The starting design was a nanobody of 124 residues with no well-defined seat on its target, toluene monooxygenase from Pseudonocardiaceae (the sequence may represent a single domain). All structures here were predicted, and each effect on binding was a computational judgment of the modelled interface, not a measurement.

The target sequence: MTDVTHEPQLVPLNGIFADDYSQLLIPVMSDDTLAVVAEKIAHHSEGKRVRKRDKAKVVYHEGRKVPMHLTVAEAGIGPLDHVRVDYED

The starting nanobody: EVQLVESGGGLVQPGGSLRLSCAASGRTDSINVLGWYRQAPGKGRELVAGIKRSSPNTGYADSVKGRFTISRDNAKNTLYLQMNSLRPEDTAVYYCAFGVYPTPGGRIRSYKYWGQGTLVTVSS

Here is the predicted structure of the unmutated complex.
């Protein structure tokens, strides 16, 4: 059975950016790409508690780097999952 | 079909505490995420706290972290929100929600059940 919704679902994530000392509850949408998710998570501390760098961001979920073009739903990232965003090196 | 009934709202002074409850009835076997949302007058509905049904994973909005505690009793199909150190900014209608999140790698069917809300007013 195939079910396609045109209604994106809110997916709250436990996000951490780089060396930030606290997790944040970040609302993202199920159809956001991981590139968008990375920017949403970084927004709260980049250029504040975390020094801004001129490098691309990467996303880790369950210890694995996740392709940035996937959506939250495609990556299998669920509500209240832990997601870490860092600069690539 | 799931029906949700919130209770425990009321008028409280700043610094006070309230405990909200959300009782669920109906078929809950597919529900995997529980949460509290709030909507202040003239604003959109915002997520306050969430908890997974079958693991201890929780999450809190920054504005309530350290003051609010979400918990659940799966045997009673009940969700709780303990609200301490209440501030006037916490004034809102609080809603509980029970939902199913999308499955990985597939087409997604998801839904969320909502209660009717319980009013919390924090005022001196």
């Amino acid at each position: 059975m195939t079910d396609v919704t045109h209604e994106p679902q809110l997916v709250p994530l436990n996000g951490i950016f780089a060396d930030d000392y606290s997790q944040l509850l970040i609302p993202v949408m199920s159809d956001d790409t991981l590139a968008v998710v990375a920017e949403k998570i970084a927004h709260h501390s980049e250029g504040k508690r975390v020094r801004k760098r001129d490098k691309a961001k990467v996303v880790y979920h369950e210890g694995r780097k996740v392709p940035m073009h996937l959506t939250v739903a495609e990556a299998g990232i669920g509500p209240l999952d832990h997601v870490r965003v860092d600069y690539e090196d | 079909e799931v029906q949700l009934v919130e209770s425990g709202g009321g008028l409280v002074q700043p610094g006070g505490s309230l405990r909200l409850s959300c009782a669920a009835s109906g078929r809950t076997d597919s529900i995997n995420v529980l949460g509290w949302y709030r909507q202040a007058p003239g604003k959109g509905r915002e997520l306050v706290a969430g908890i997974k049904r079958s693991s201890p994973n929780t999450g809190y909005a920054d504005s309530v972290k350290g003051r609010f505690t979400i918990s659940r009793d799966n045997a009673k199909n009940t969700l709780y929100l303990q609200m301490n150190s209440l501030r006037p900014e916490d004034t809102a209608v609080y809603y509980c929600a029970f939902g199913v999140y999308p499955t990985p790698g597939g087409r997604i069917r998801s839904y969320k059940y909502w209660g009717q809300g319980t009013l919390v007013t924090v005022s001196s």

Residues are numbered sequentially along each chain, not by an antibody scheme. Each variant was made from, and compared with, the best design up to that point, called the reference.

When N57I was introduced into CDR2, the predicted complex was far tighter. The nanobody now adopted a definite pose, with Ile57 grazing the target's Asn14, Leu80 and His82. Replacing a polar amide with a hydrocarbon may have suited the neighborhood of Leu80, although such light contact hardly explained so large an effect. This variant became the reference.

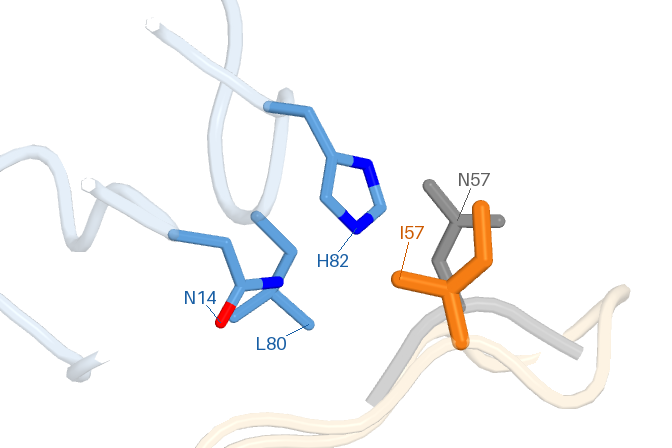
N57I near the target's Asn14, Leu80 and His82, with the old side chain in gray, the new one in orange and target residues in blue. These views use one predicted model apiece and draw its polar contacts as dashes; the text goes by what most predictions agree on, which may be fewer bonds.

After K52Y, also in CDR2, predicted affinity fell sharply. Lys52 had lain against the target's Leu80 and formed a salt bridge with Asp81, using both its aliphatic stem and its charged tip. Tyrosine could offer a nonpolar surface but no positive charge, which may be why the variant had no reliable pose.

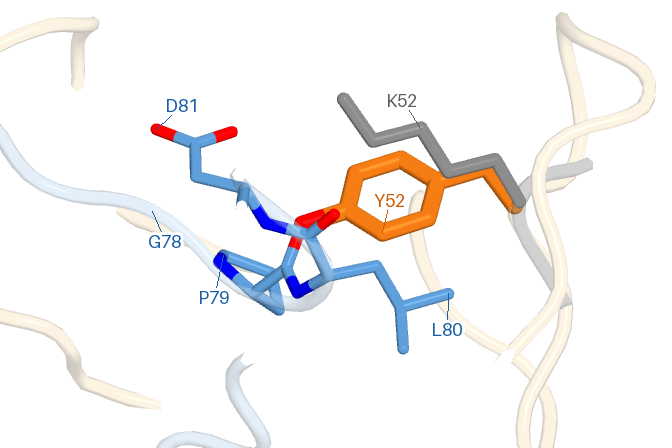
K52Y laid onto the reference pose, beside the target's Gly78, Pro79, Leu80 and Asp81.

As a variant of the reference, Y101M was predicted to be a much weaker binder. Tyr101, in CDR3, had hydrogen-bonded to the backbone of the target's Leu10 while resting on Val11 and Pro79. Methionine has neither the hydroxyl nor the flat ring, and the model no longer settled on a placement.

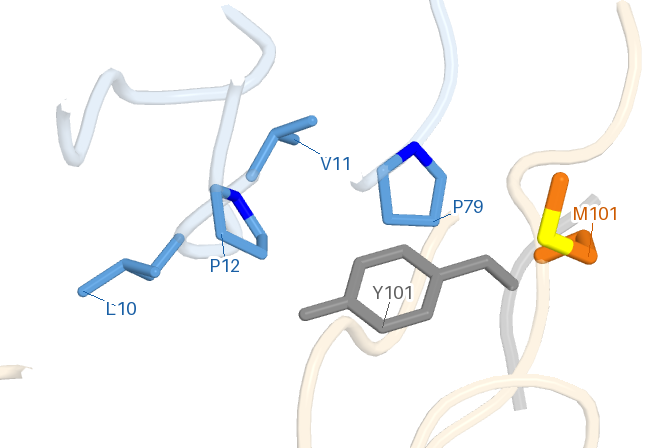
Y101M laid onto the reference pose, with the target's Leu10, Val11, Pro12 and Pro79.

The computed verdict on G50R was greatly reduced binding. Gly50, in CDR2, had just brushed the target's Leu25 and Leu80. A long, charged side chain probably found neither room nor a partner between these leucines, and no dependable pose remained.

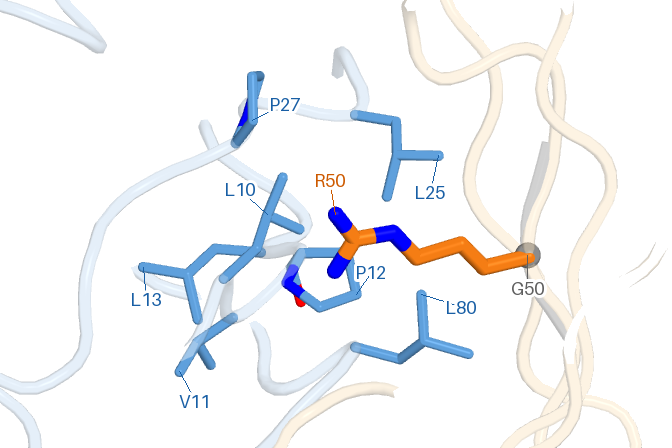
G50R laid onto the reference pose, among target residues including Pro12, Leu25 and Leu80.

The Y101E mutation severely compromised predicted affinity. In place of the tyrosine's hydrogen bond and packing, Glu101 brought a negative charge close to the target's Asp81, where repulsion would be expected. The nanobody shifted, setting its Ile57, Pro102 and Ile108 against the target's His82, Gly78 and Ala73, respectively, but these gains did not compensate.

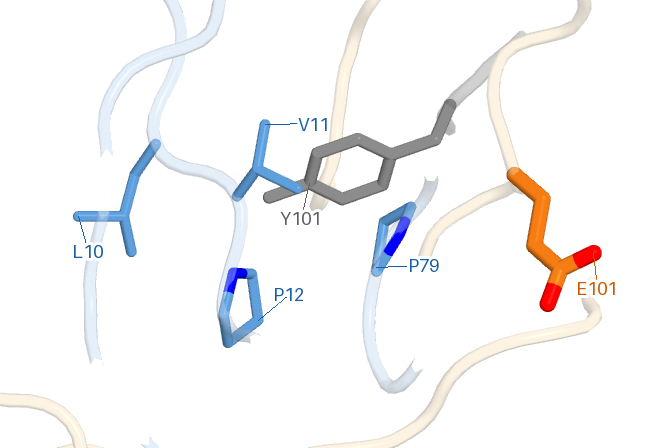
Y101E with the target's Leu10, Val11, Pro12 and Pro79.

With G50Y, the modelled complex seemed far more loosely bound. The glycine's light contact with the target's Leu25 and Leu80 again gave way to an uncertain pose. Since a neutral ring fared as poorly as arginine, bulk was the likelier common problem.

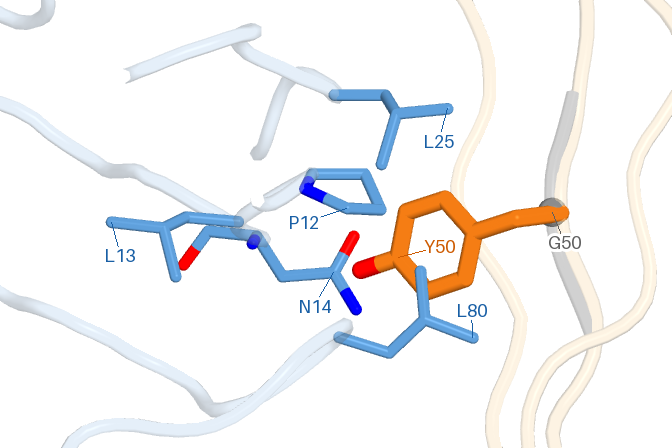
G50Y laid onto the reference pose, among the target's Pro12, Leu13, Asn14, Leu25 and Leu80.

When K112E was introduced into CDR3, the predicted complex was much weaker. Lys112 had only skimmed the target's Leu10, and Glu112 made no persistent contact. Elsewhere, framework Leu47 lost its packing against the target's Pro27. The charge reversal may have been unwelcome near an acidic target, but the local contacts did not account for the size of the loss.

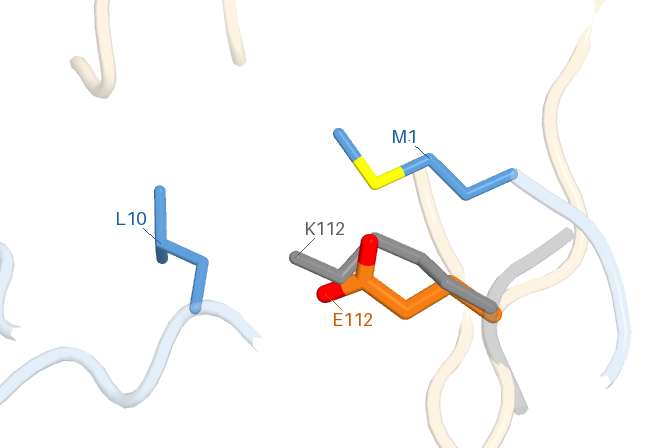
K112E with the target's Met1 and Leu10.

Following G59H, computed affinity was greatly reduced. Gly59, in CDR2, had sat at the edge of contact with Asn14 and Leu25, both in strands of the target. With histidine there, the nanobody could not be placed with confidence, suggesting that this close approach also left little space for a large side chain.

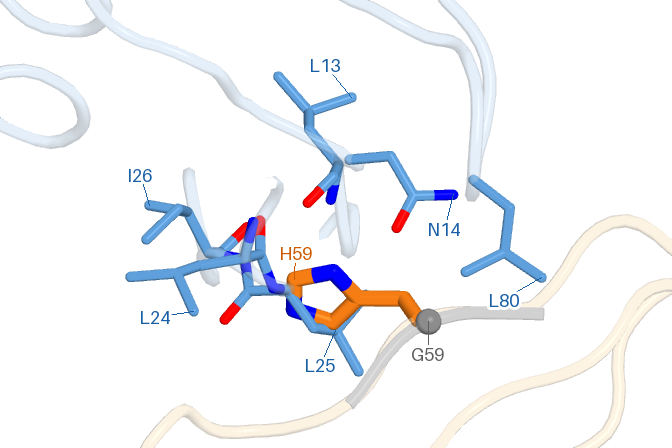
G59H laid onto the reference pose, near target residues including Asn14, Leu24 and Leu25.

Relative to the reference, V33L was predicted to be a weaker binder. Leu33, in CDR1, packed against the target's Pro79 and Leu80 just as valine had, but the pose moved and the nanobody's Tyr101 lost its hydrogen bond to the Leu10 backbone. The longer side chain apparently kept its own contacts at the expense of a neighbor's.

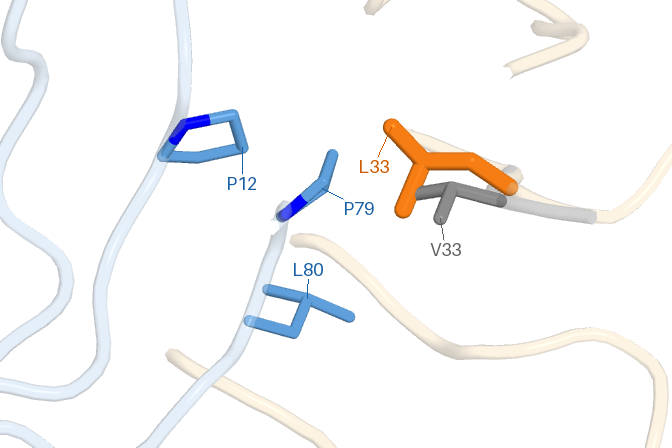
V33L with the target's Pro12, Pro79 and Leu80.

For T58K, in CDR2, the computed verdict was improved binding. The backbone of Thr58 had hydrogen-bonded to the target's Asn14, whereas Lys58 made only glancing contact with Asn14 and Gln23. The contacts did not explain the gain, though added positive charge might have suited the target's overall acidity. This variant, carrying N57I/T58K, became the reference.

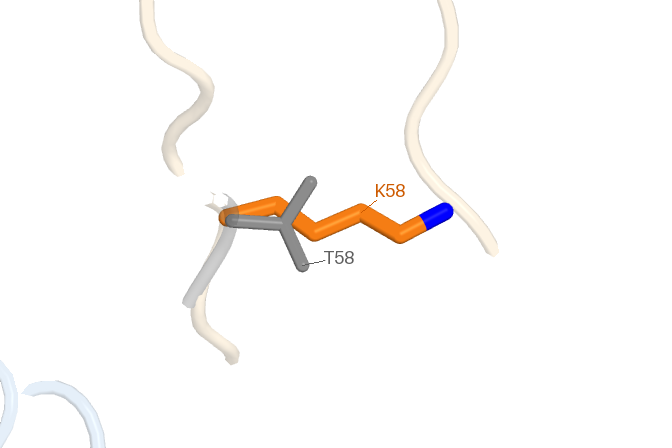
T58K, with no target residue close enough to be drawn.

The combined V33S/G50T/Y101F/R109Y mutation badly compromised predicted affinity. In the reference, Val33 and Tyr101 had both rested on the target's Pro79, with Tyr101 also bonded to the Leu10 backbone. Gly50 had brushed Leu25 and Leu80, and Arg109, in CDR3, had brushed Val4 and Thr5. The variant had no settled pose. A lost hydroxyl, a polar residue beside Pro79 and crowding at position 50 were all plausible causes, but none could be singled out.

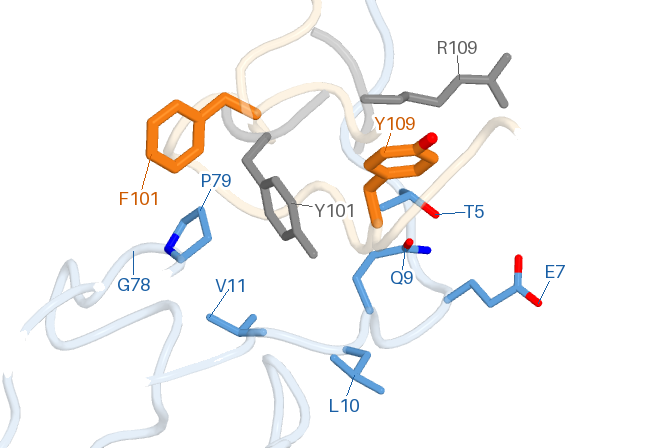
R109Y and Y101F laid onto the reference pose, near target residues including Thr5, Gln9, Leu10 and Pro79.

With I108L, the modelled complex seemed about as tightly bound as before. Neither isomer at this CDR3 position held a lasting contact with the target, so a different branching pattern had little to act on. The change was not kept.

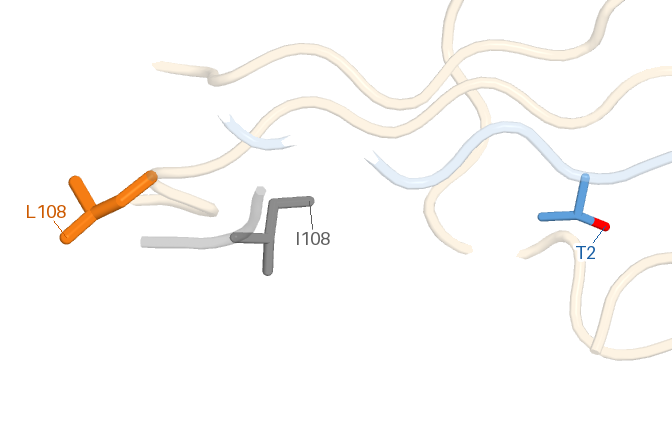
I108L with the target's Thr2.

When Y101R was introduced, the predicted complex was far weaker. Arg101 kept neither the bond to the target's Leu10 nor the packing on Pro79, and found no stable substitute. In the shifted pose, the nanobody's Ser110 gave up packing on Gln9 and bonded to the Leu10 backbone, while its Tyr111 settled on Pro12. Neither sign of charge, it appeared, could stand in for tyrosine.

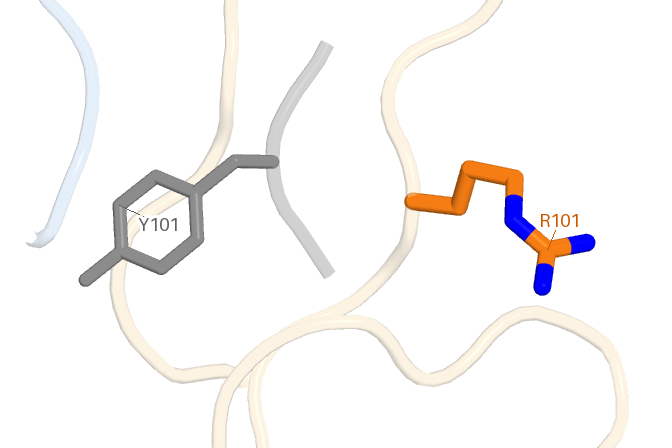
Y101R with the old binder laid onto the new pose and no target residue close enough to be drawn.

After I57Q/Y101F/R109P/K112F, predicted affinity dropped steeply. Some local contacts grew: Gln57 packed on the target's Leu80 and bonded to its backbone, and Phe112 packed on Leu10, where the old residues had made only light contact. Pro109 grazed Gln9 instead of Val4 and Thr5. Phe101 lay on Val11 and Pro79 but lacked the hydroxyl for bonding to Leu10, and the pose moved. The loss could not be assigned to any one change, and the added contacts did not prevent it.

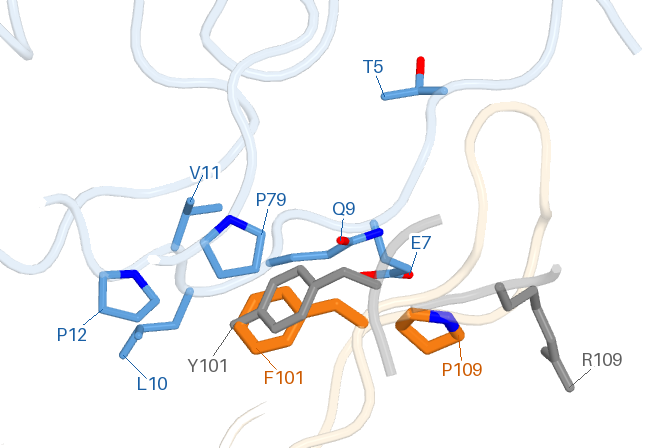
Y101F and R109P among target residues including Gln9, Leu10, Val11 and Pro79.

Compared with the reference, Y101L was predicted to be a weaker binder. Leu101 preserved the packing on the target's Pro79 but not the hydrogen bond to Leu10. As the pose shifted, the nanobody's Ile57 gained packing on His82 and its Ser110 lost packing on Gln9. Keeping the Pro79 contact may explain why leucine cost less than methionine, glutamate or arginine.

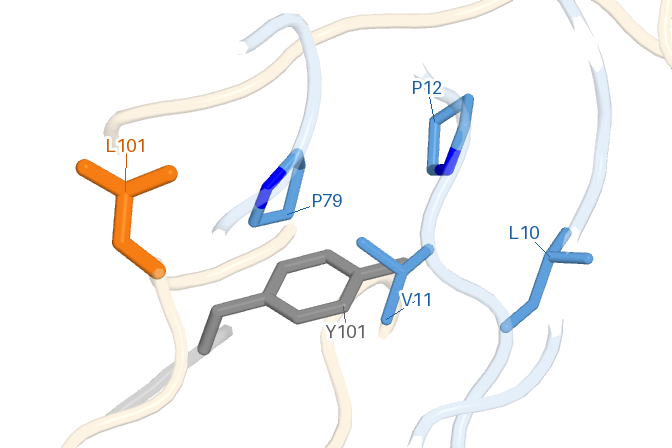
Y101L with the target's Leu10, Val11, Pro12 and Pro79.

The computed verdict on G99A/P102V/G106P/I108L, all in CDR3, was improved binding. None of the four original residues had held a steady contact, and Ala99 and Val102 still did not. Pro106, however, grazed the target's helical Ala73 and Glu74, Leu108 packed against Gln9 and Val11, and the nanobody's Ser110 hydrogen-bonded to Gln9 through both backbone and side chain. Because I108L alone had been neutral, the gain seemed to require at least one of the other changes. Replacing flexible glycines and relocating a proline may have reshaped the loop and brought Leu108 to the surface of the target. All four changes were carried into the new reference.

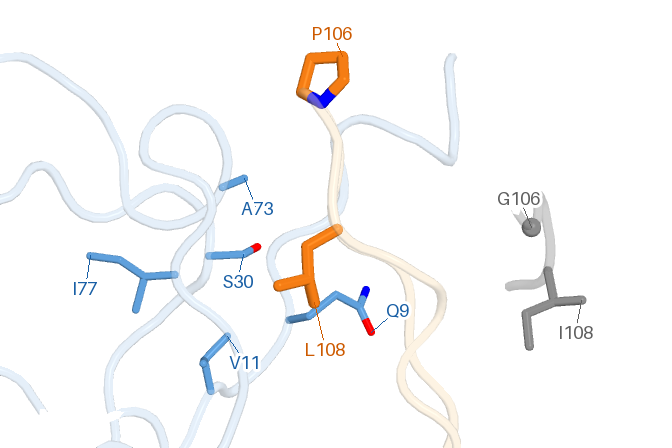
I108L and G106P with the old binder laid onto the new pose, near the target's Gln9, Val11, Ser30, Ala73 and Ile77.

The R109P mutation compromised predicted affinity. Arg109 had only skimmed the target's Gln9, and Pro109 made no lasting contact, but both neighbors suffered. Leu108 lost its packing on Gln9 and Val11, and Ser110 lost its backbone hydrogen bond to Gln9. Proline's restricted backbone probably distorted this stretch of the loop, and the change was dropped.

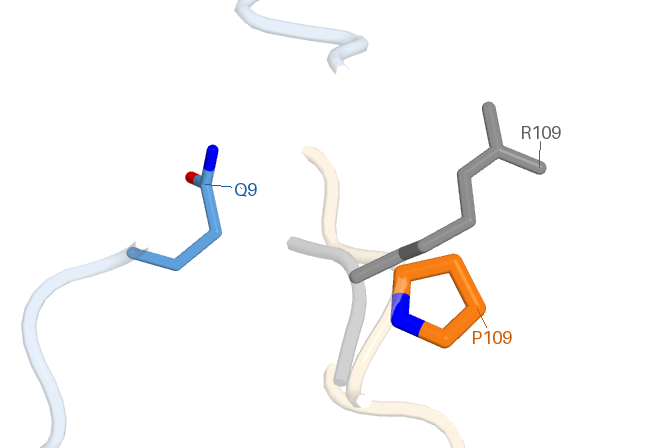
R109P with the target's Gln9.

The best design overall therefore carried N57I/T58K/G99A/P102V/G106P/I108L. It had a confidently modelled interface and was predicted to bind far better than the starting nanobody.

Its sequence: EVQLVESGGGLVQPGGSLRLSCAASGRTDSINVLGWYRQAPGKGRELVAGIKRSSPIKGYADSVKGRFTISRDNAKNTLYLQMNSLRPEDTAVYYCAFAVYVTPGPRLRSYKYWGQGTLVTVSS

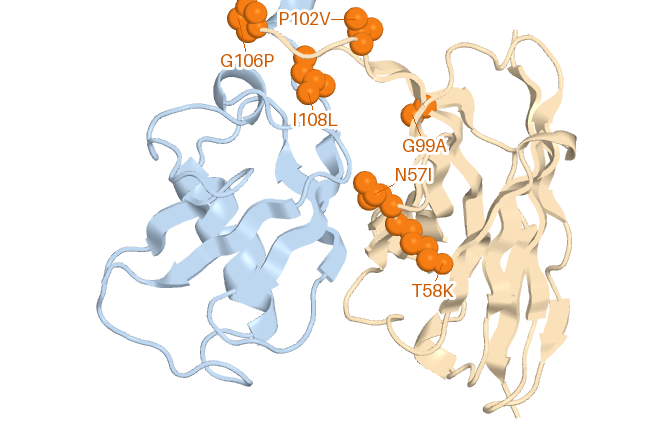
The whole final complex, with the target in pale blue, the nanobody in pale orange and the side chains that differ from the start as orange spheres.

On this target, the predictions favored nonpolar packing supported by hydrogen bonds to exposed backbone. Position 101 called for tyrosine, whose ring lay on the target's Pro79 and Leu10 while its hydroxyl bonded to the Leu10 backbone. Around the same Pro79–Leu80 loop, the nanobody did best with a compact valine at 33 and a lysine at 52 lying on Leu80. CDR2 also benefited from isoleucine at 57 and lysine at 58, for less evident reasons. In CDR3, the favored loop presented a hydrophobic Leu108 to the target's Gln9 and Val11, and a small, polar Ser110 to Gln9.

The rest of the modelled interface came from residues that were never varied. The nanobody's Leu47 covered the target's Pro12, Leu25 and Pro27, and its Tyr60 paired backbone to backbone with Leu25. Its Asp62 rested on Leu24, and its Lys65 bonded to the Gln23 backbone.

The predictions argued against bulky replacements for the nanobody's Gly50 and Gly59, a longer side chain at 33, trading Lys52 for tyrosine or Lys112 for glutamate, proline at 109, and every tested substitute for Tyr101.